# A minibinder against a MobA-like NTP transferase

A valine near the target's C-terminus is the landmark of this site, with side chains from two binder helices gathered around it. The target is a bacterial MobA-like NTP transferase domain-containing protein, possibly shown as a single domain, and the binder is a three-helix miniprotein of 63 residues.

Target sequence: MTDGPIVIVLAAGRGTRFRTSGGDGSKLQADLHGKPVLDHVLAAVERSGLKHHVVRSADSDGMADSIAAGVRATATASGWLILPGDLPLIGEMSLHRVAKALAEQPVVVPTFEGNRGHPVGFARECFDALAALSGEAGAASVVQRYREQGRALLLPLDDPGILTDIDTLDDLQRVRDLLAVAR

Starting binder: MSFEERTEKRLRKLFKKLKEEGIPDRDMVVNVLLKMKKEYFNFSPKQKKQFKELFNKVREEFK

A model of the two together, with the target as the first chain:
């Protein structure tokens, strides 16, 4: 195997719920312990050693459009990990576990305590399906199709960071307060 | 058991499990805090202070 999958970091959203909740500006640029929420995600990807591509398009708020754009921009990759940019507490080991599991199944969905999280992994064979995505929904239709074929792995992880997104000002404040426990 | 005894026991169990699984130090700290966030939110101010002290005490033992 010459390369691992590439991480597609989704950073195109407007953060409407964050602003409606009283947040100032873009949620991905909101400060968390001295750096933007997005930079925490990028640092975790950097620590994982996996290559990455950030989708920053302003054409649409549609998650499927952003996934397709990122996949098309990295068309020669051996696979993709689709990672929203609003998960500042994602563990680098979780990225590795999903990437490794793609050797066994072409779609990998991480879970924590029975809840599906991120990143969702896709093997090379998923290219055409991912590149054709459009609209508001993410890659759920691709995942469902592979699950119906028995070719999607639900991968239990012990990382609540795969579910800990920042959607509102309250989310950000809770994460800030909790992390302040650790000196 | 007292709040302190229950909390310390749970913290040690969480850190021990993650260390045995080879989870990097940063990810252990974050993981334990997130697993206990609902309890922490419901702690009294005194319990939050006690939790912070216990958390950091146990963390130092697992560095």
């Amino acid at each position: 195997m010459t390369d691992g999958p590439i991480v597609i970091v989704l950073a195109a959203g407007r953060g409407t719920r964050f602003r409606t909740s009283g947040g100032d500006g873009s949620k991905l640029q909101a400060d968390l312990h001295g750096k933007p929420v997005l930079d925490h995600v990028l640092a975790a990807v950097e620590r994982s050693g996996l290559k990455h591509h950030v989708v920053r398009s302003a054409d649409s708020d549609g998650m499927a459009d952003s996934i397709a754009a990122g996949v098309r921009a990295t068309a020669t990759a051996s696979g993709w990990l689709i990672l929203p940019g609003d998960l500042p507490l994602i563990g680098e080991m979780s990225l590795h576990r999903v990437a490794k599991a793609l050797a066994e199944q072409p779609v990998v969905v991480p879970t924590f305590e029975g809840n599906r999280g991120h990143p969702v992994g896709f093997a090379r064979e998923c290219f055409d399906a991912l590149a054709a995505l459009s609209g508001e929904a993410g890659a759920a239709s691709v995942v469902q199709r592979y699950r119906e074929q028995g070719r999607a792995l639900l991968l239990p992880l012990d990382d609540p960071g795969i579910l800990t997104d920042i959607d509102t000002l309250d989310d950000l404040q809770r994460v800030r307060d909790l992390l302040a426990v650790a000196r | 058991m007292s709040f302190e005894e229950r909390t310390e026991k749970r913290l040690r169990k969480l850190f021990k499990k993650l260390k045995e699984e080879g989870i990097p130090d940063r990810d252990m700290v974050v993981n334990v805090l997130l697993k206990m966030k609902k309890e922490y939110f419901n702690f009294s101010p005194k319990q939050k202070k006690q939790f912070k002290e216990l958390f950091n005490k146990v963390r130092e033992e697992f560095k």

All structures and binding effects described here are predicted by computation, and none has been measured in the laboratory.

That valine, V181, ends a target helix that also carries L178 and L179. The binder's helix 2 runs from there across the target's L89 to a loop containing D158, D159 and P160, while helix 3 meets the target's tail. Each variant is compared with the parent sequence, the best design up to that point.

## The target's tail and acidic loop

The first mutation is N56L, in the binder's helix 3, where the asparagine hydrogen-bonds to the backbone of target V181 and rests against R183. The variant comes out far behind in the prediction and is dropped. It cannot be placed reliably on the target. Leucine is close to asparagine in size but its side chain cannot form hydrogen bonds, so the lost backbone link is a likely cause.

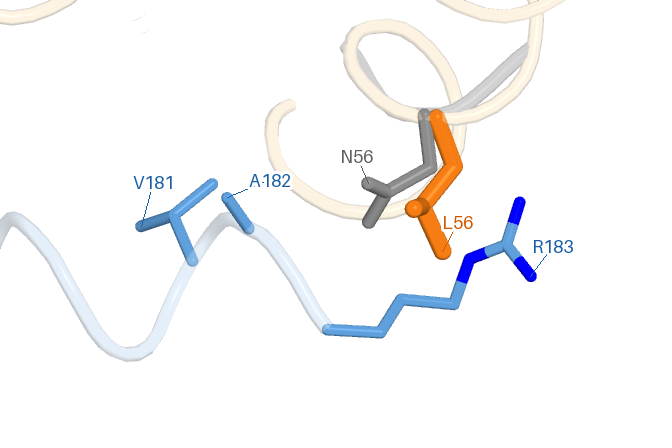
N56L laid onto the parent's pose near target V181, A182 and R183, with the old side chain gray, the new one orange and target residues blue. The close-ups each come from a single predicted structure, whose polar contacts are dashed; the description keeps to bonds found in a majority of the models.

In helix 2, Y40H replaces a tyrosine that lies against target L178 and V181. Predicted binding is improved, and this becomes the parent sequence. The smaller, more polar ring touches the same residues, while binder N31 loses its contact with target P160. These contacts do not explain the gain.

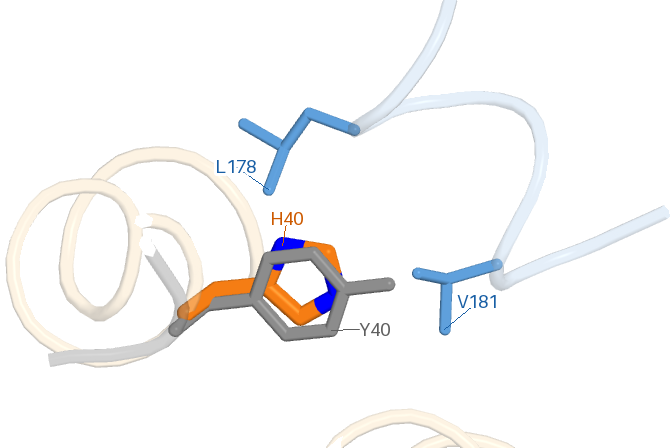
Y40H beside target L178 and V181.

N31D alters a helix 2 asparagine that hydrogen-bonds to the backbone of target D158. It is predicted to destabilize the complex severely, so N31 stays. No dependable binding mode emerges. Aspartate keeps the shape but gives up the amide's hydrogen-bond donor and brings a negative charge toward the target's D158 and D159, and either effect could be responsible.

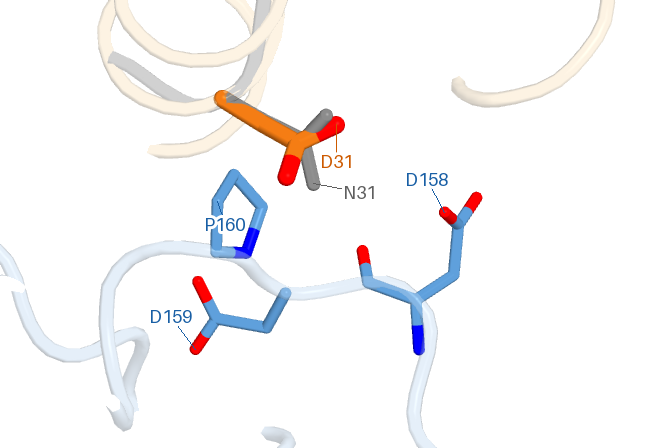
N31D laid onto the parent's pose near target D158, D159 and P160.

The next variant combines K35F and K52E. In helix 2, K35 lies along target F112 and P160 and forms a salt bridge with D158; in helix 3, K52 leans on target V181. The pair is far inferior by the score and is discarded, with the binder's position left uncertain. Phenylalanine cannot make the salt bridge and glutamate reverses a charge, but this variant cannot tell us which matters.

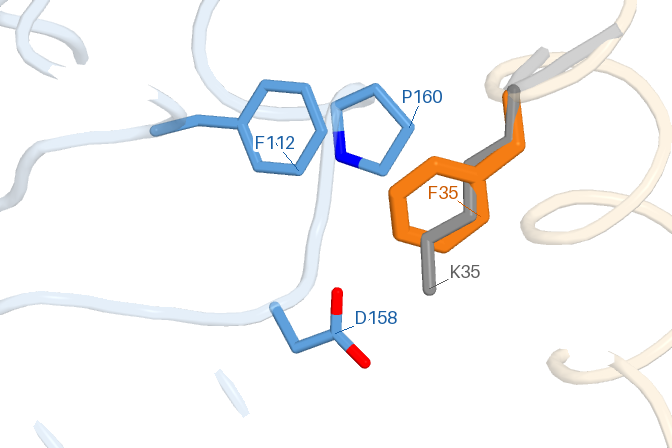
K35F, from the double variant, laid onto the parent's pose near target F112, D158 and P160.

## The margins of the site

R10K and E21D arrive together in the binder's helix 1. R10 has no persistent contact with the target, and E21 sits near the like charge of target D158. This variant comes out ahead in the prediction, and both mutations are carried forward. K10 still makes no lasting contact, and D21 is still near D158. A shorter acid might ease the repulsion, but neither mutation can be credited separately.

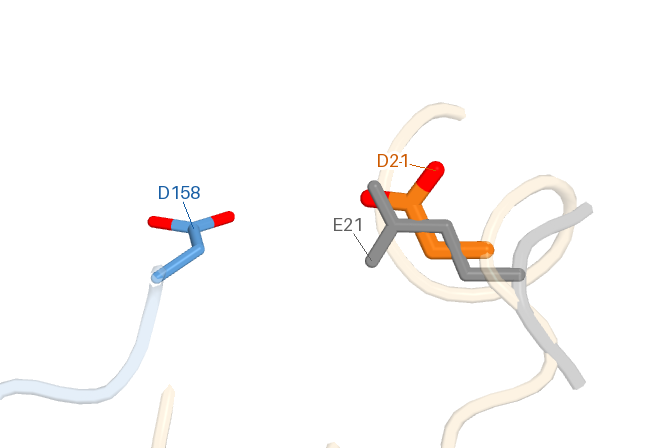
E21D, from the double variant, beside target D158.

N56H returns to the binder asparagine at the target's tail, which in this parent hydrogen-bonds to the backbone of both V181 and R183. Predicted binding is essentially unchanged, and the parent is retained. Histidine keeps the bond to V181, loses the one to R183 and settles against A182. Its ring nitrogens can apparently stand in for the amide, as leucine could not.

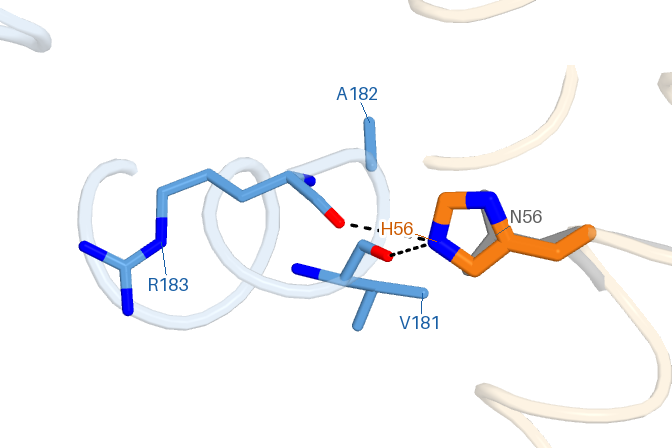
N56H beside target V181, A182 and R183.

D25E lengthens an acid at the start of the binder's helix 2 that has no regular contact with the target. The mutation is predicted to be helpful and joins the parent sequence. E25 makes no regular contact either, although far away the binder's R59 gains a hydrogen bond to the backbone of target A182. Glutamate generally suits a helix better than aspartate, so the benefit may come through the binder's own fold.

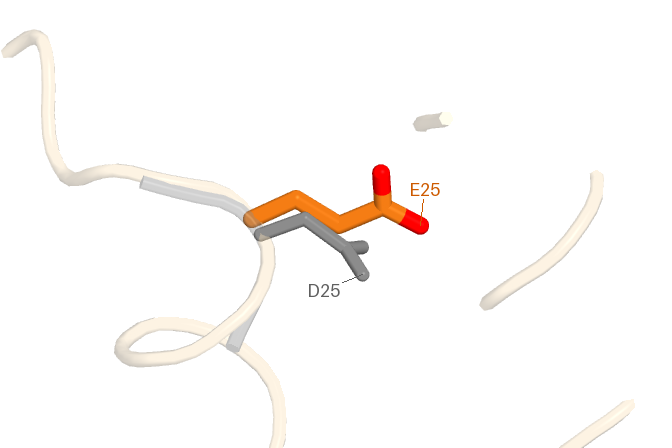
D25E, with no target residue close enough to be drawn.

N56Y puts a larger ring in place of the asparagine, here hydrogen-bonded to the backbone of target V181. Predicted binding is reduced, and N56 remains. Tyrosine bonds to the backbone of A182 and R183 instead and lies against A182, which the binder's F55 no longer touches. Taken with leucine and histidine, this suggests that the position needs a compact polar group able to bond to V181 in particular.

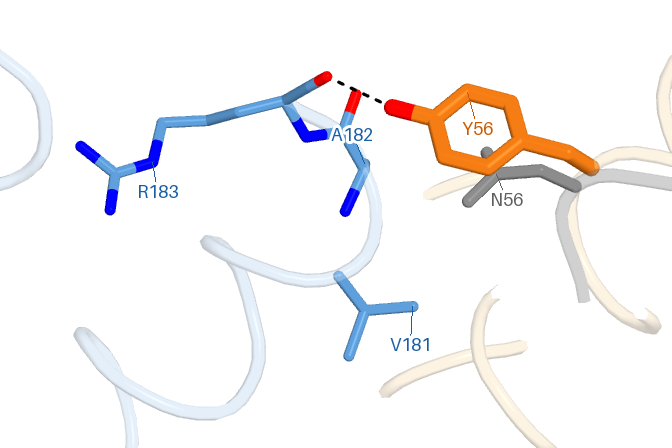
N56Y beside target V181, A182 and R183.

## Along the binder's helix 2

L34K changes a leucine that nestles among target L89, P160 and T164. The variant is predicted to be very harmful and is set aside. The lysine still touches L89 and P160, and adds a hydrogen bond to the L89 backbone and a salt bridge with target D159. Other contacts shift too: binder K35, K37 and H40 gain interactions, while I23 leaves target M93 and R26 stops resting on target R47. The new polar bonds probably fail to repay the cost of taking a charge out of water and into a largely nonpolar patch.

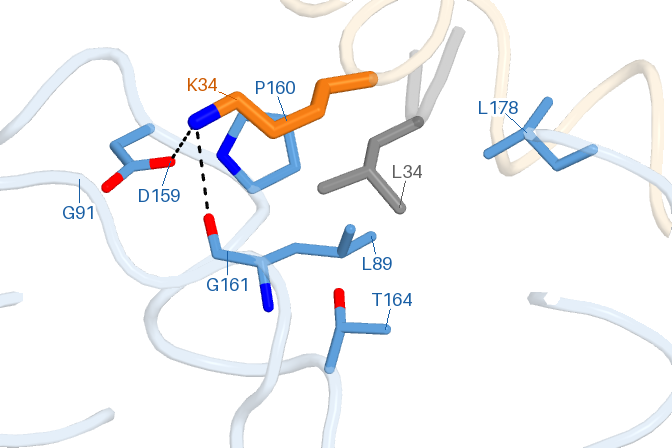
L34K among target L89, G91, D159, P160, G161, T164 and L178.

The binder's R26 lies against target R47, positive charge beside positive charge, and R26Q makes it neutral. The mutation is predicted to be harmless but no real help, so it is not adopted. Glutamine still touches R47, binder D27 gains a salt bridge to that arginine, and binder P24 meets target E92. The charges look better matched, but perhaps this edge is exposed enough for water to screen them.

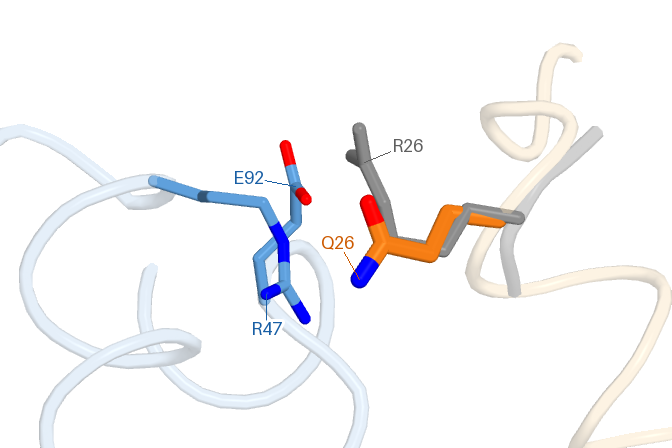
R26Q near target R47 and E92.

L33F enlarges a binder leucine that fits against target L178, L179 and V181. By the score it is greatly inferior, and the leucine is kept. The complex has no trustworthy arrangement to inspect. Both residues are hydrophobic, so shape is the likely issue: a rigid ring may not fit where the branched chain does.

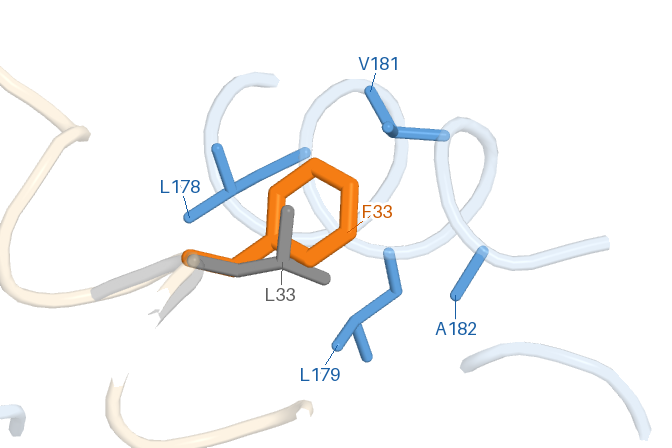
L33F laid onto the parent's pose near target L178, L179, V181 and A182.

K35Y, on its own, replaces the lysine that spans target F112 and P160 and pairs with D158. Predicted binding is sharply reduced, and the variant is dropped. Its docking is too uncertain to give contacts. An aromatic might seem a natural neighbor for F112, but lysine offers a flexible nonpolar stem together with a charged tip, and the site seems to use both. That is consistent with the earlier variant containing K35F.

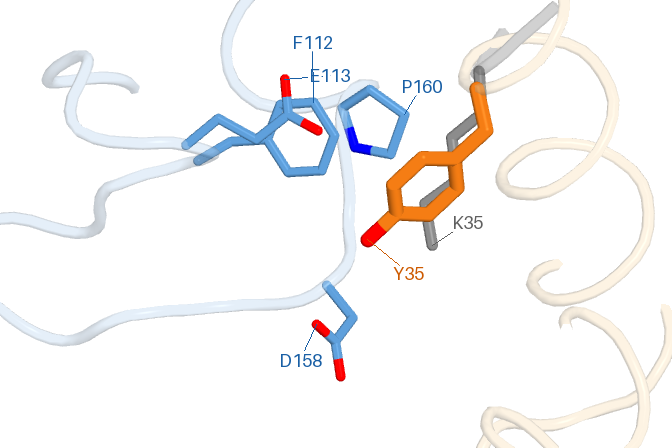
K35Y near target F112, E113, D158 and P160.

## Around the target's V181

In the binder's helix 3, F55M exchanges a phenylalanine that covers target V181 and A182. It is predicted to destabilize the complex badly, and F55 stays. The model finds no convincing placement. Methionine is nonpolar too, but thinner and more flexible, so it probably cannot supply the broad, firm surface that these small target side chains rest on.

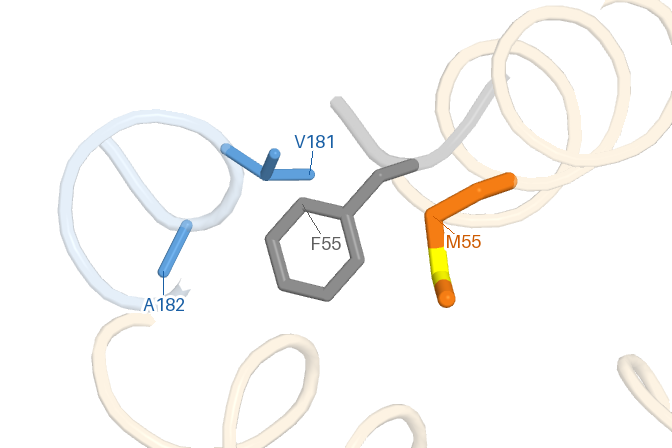
F55M near target V181 and A182.

K52E now appears alone, altering the binder lysine that leans on target V181. It falls far behind in the prediction, again without a well-defined complex, and is not kept. This mutation could therefore have been enough to sink the earlier double variant. K52 has no salt bridge to the target to lose, so the reason is less evident; glutamate's shorter stem may cover the valine poorly, or its charge may be unwelcome near backbone carbonyls at the end of the target helix.

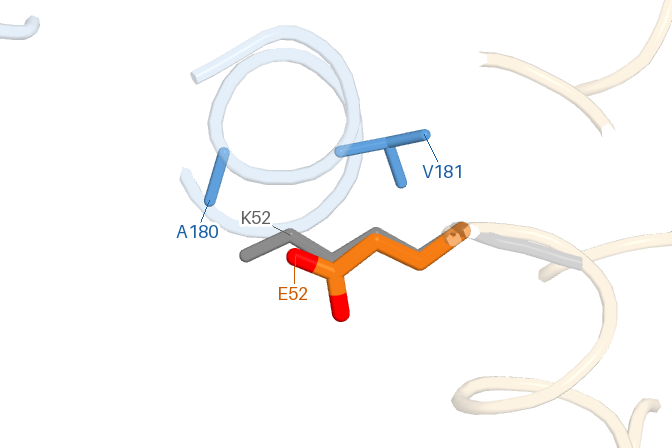
K52E laid onto the parent's pose near target A180 and V181.

H40Y restores the binder's original tyrosine in place of the histidine touching target L178 and V181. The variant is superior by the score and becomes the parent sequence. Tyrosine meets the same residues, neighboring binder F41 gains contact with target D177 and L178, and binder R59 loses its bond to target A182. Since the opposite swap also came out ahead, neither ring is inherently better. The preference may depend on the mutations acquired in between.

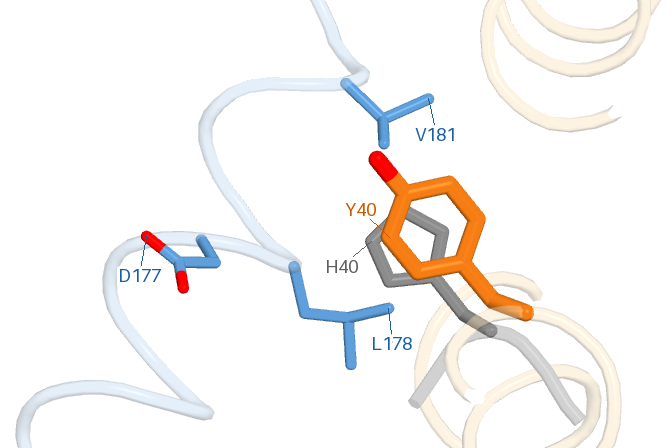
H40Y beside target D177, L178 and V181.

## The whole interface

The best design of the run differs from the start by R10K, E21D and D25E.

Final binder: MSFEERTEKKLRKLFKKLKEDGIPERDMVVNVLLKMKKEYFNFSPKQKKQFKELFNKVREEFK

It comes out far ahead of the starting binder in the prediction, and its interface is modelled with confidence. Its mutations are all conservative and peripheral, and the contacts give no clear account of so large a gain.

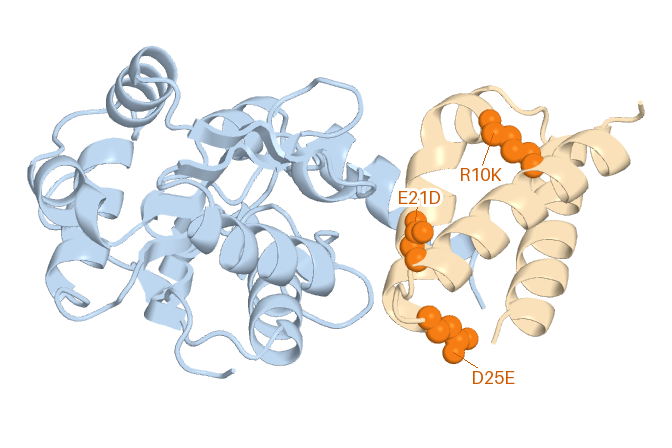
The final complex, with the target pale blue, the binder pale orange and side chains that differ from the start as orange spheres.

The predictions favor a closely fitted nonpolar surface against the target's L89, P160 and C-terminal helix. On the binder, that means leucines at 33 and 34, phenylalanine at 55, lysine at 52 against target V181, and tyrosine or histidine at 40, with tyrosine preferred in the final background. They also favor specific polar partners: asparagine at 31 and lysine at 35 for target D158, and asparagine or histidine at 56 for the V181 backbone.

They disfavor an acid at binder position 31 or 52, a buried charge at 34, an aromatic ring at 33 or 35, methionine at 55, and leucine or tyrosine at 56. The room for change appears to lie at the margins, where position 26 accepts glutamine and modest substitutions that keep their charge accompany the predicted gains.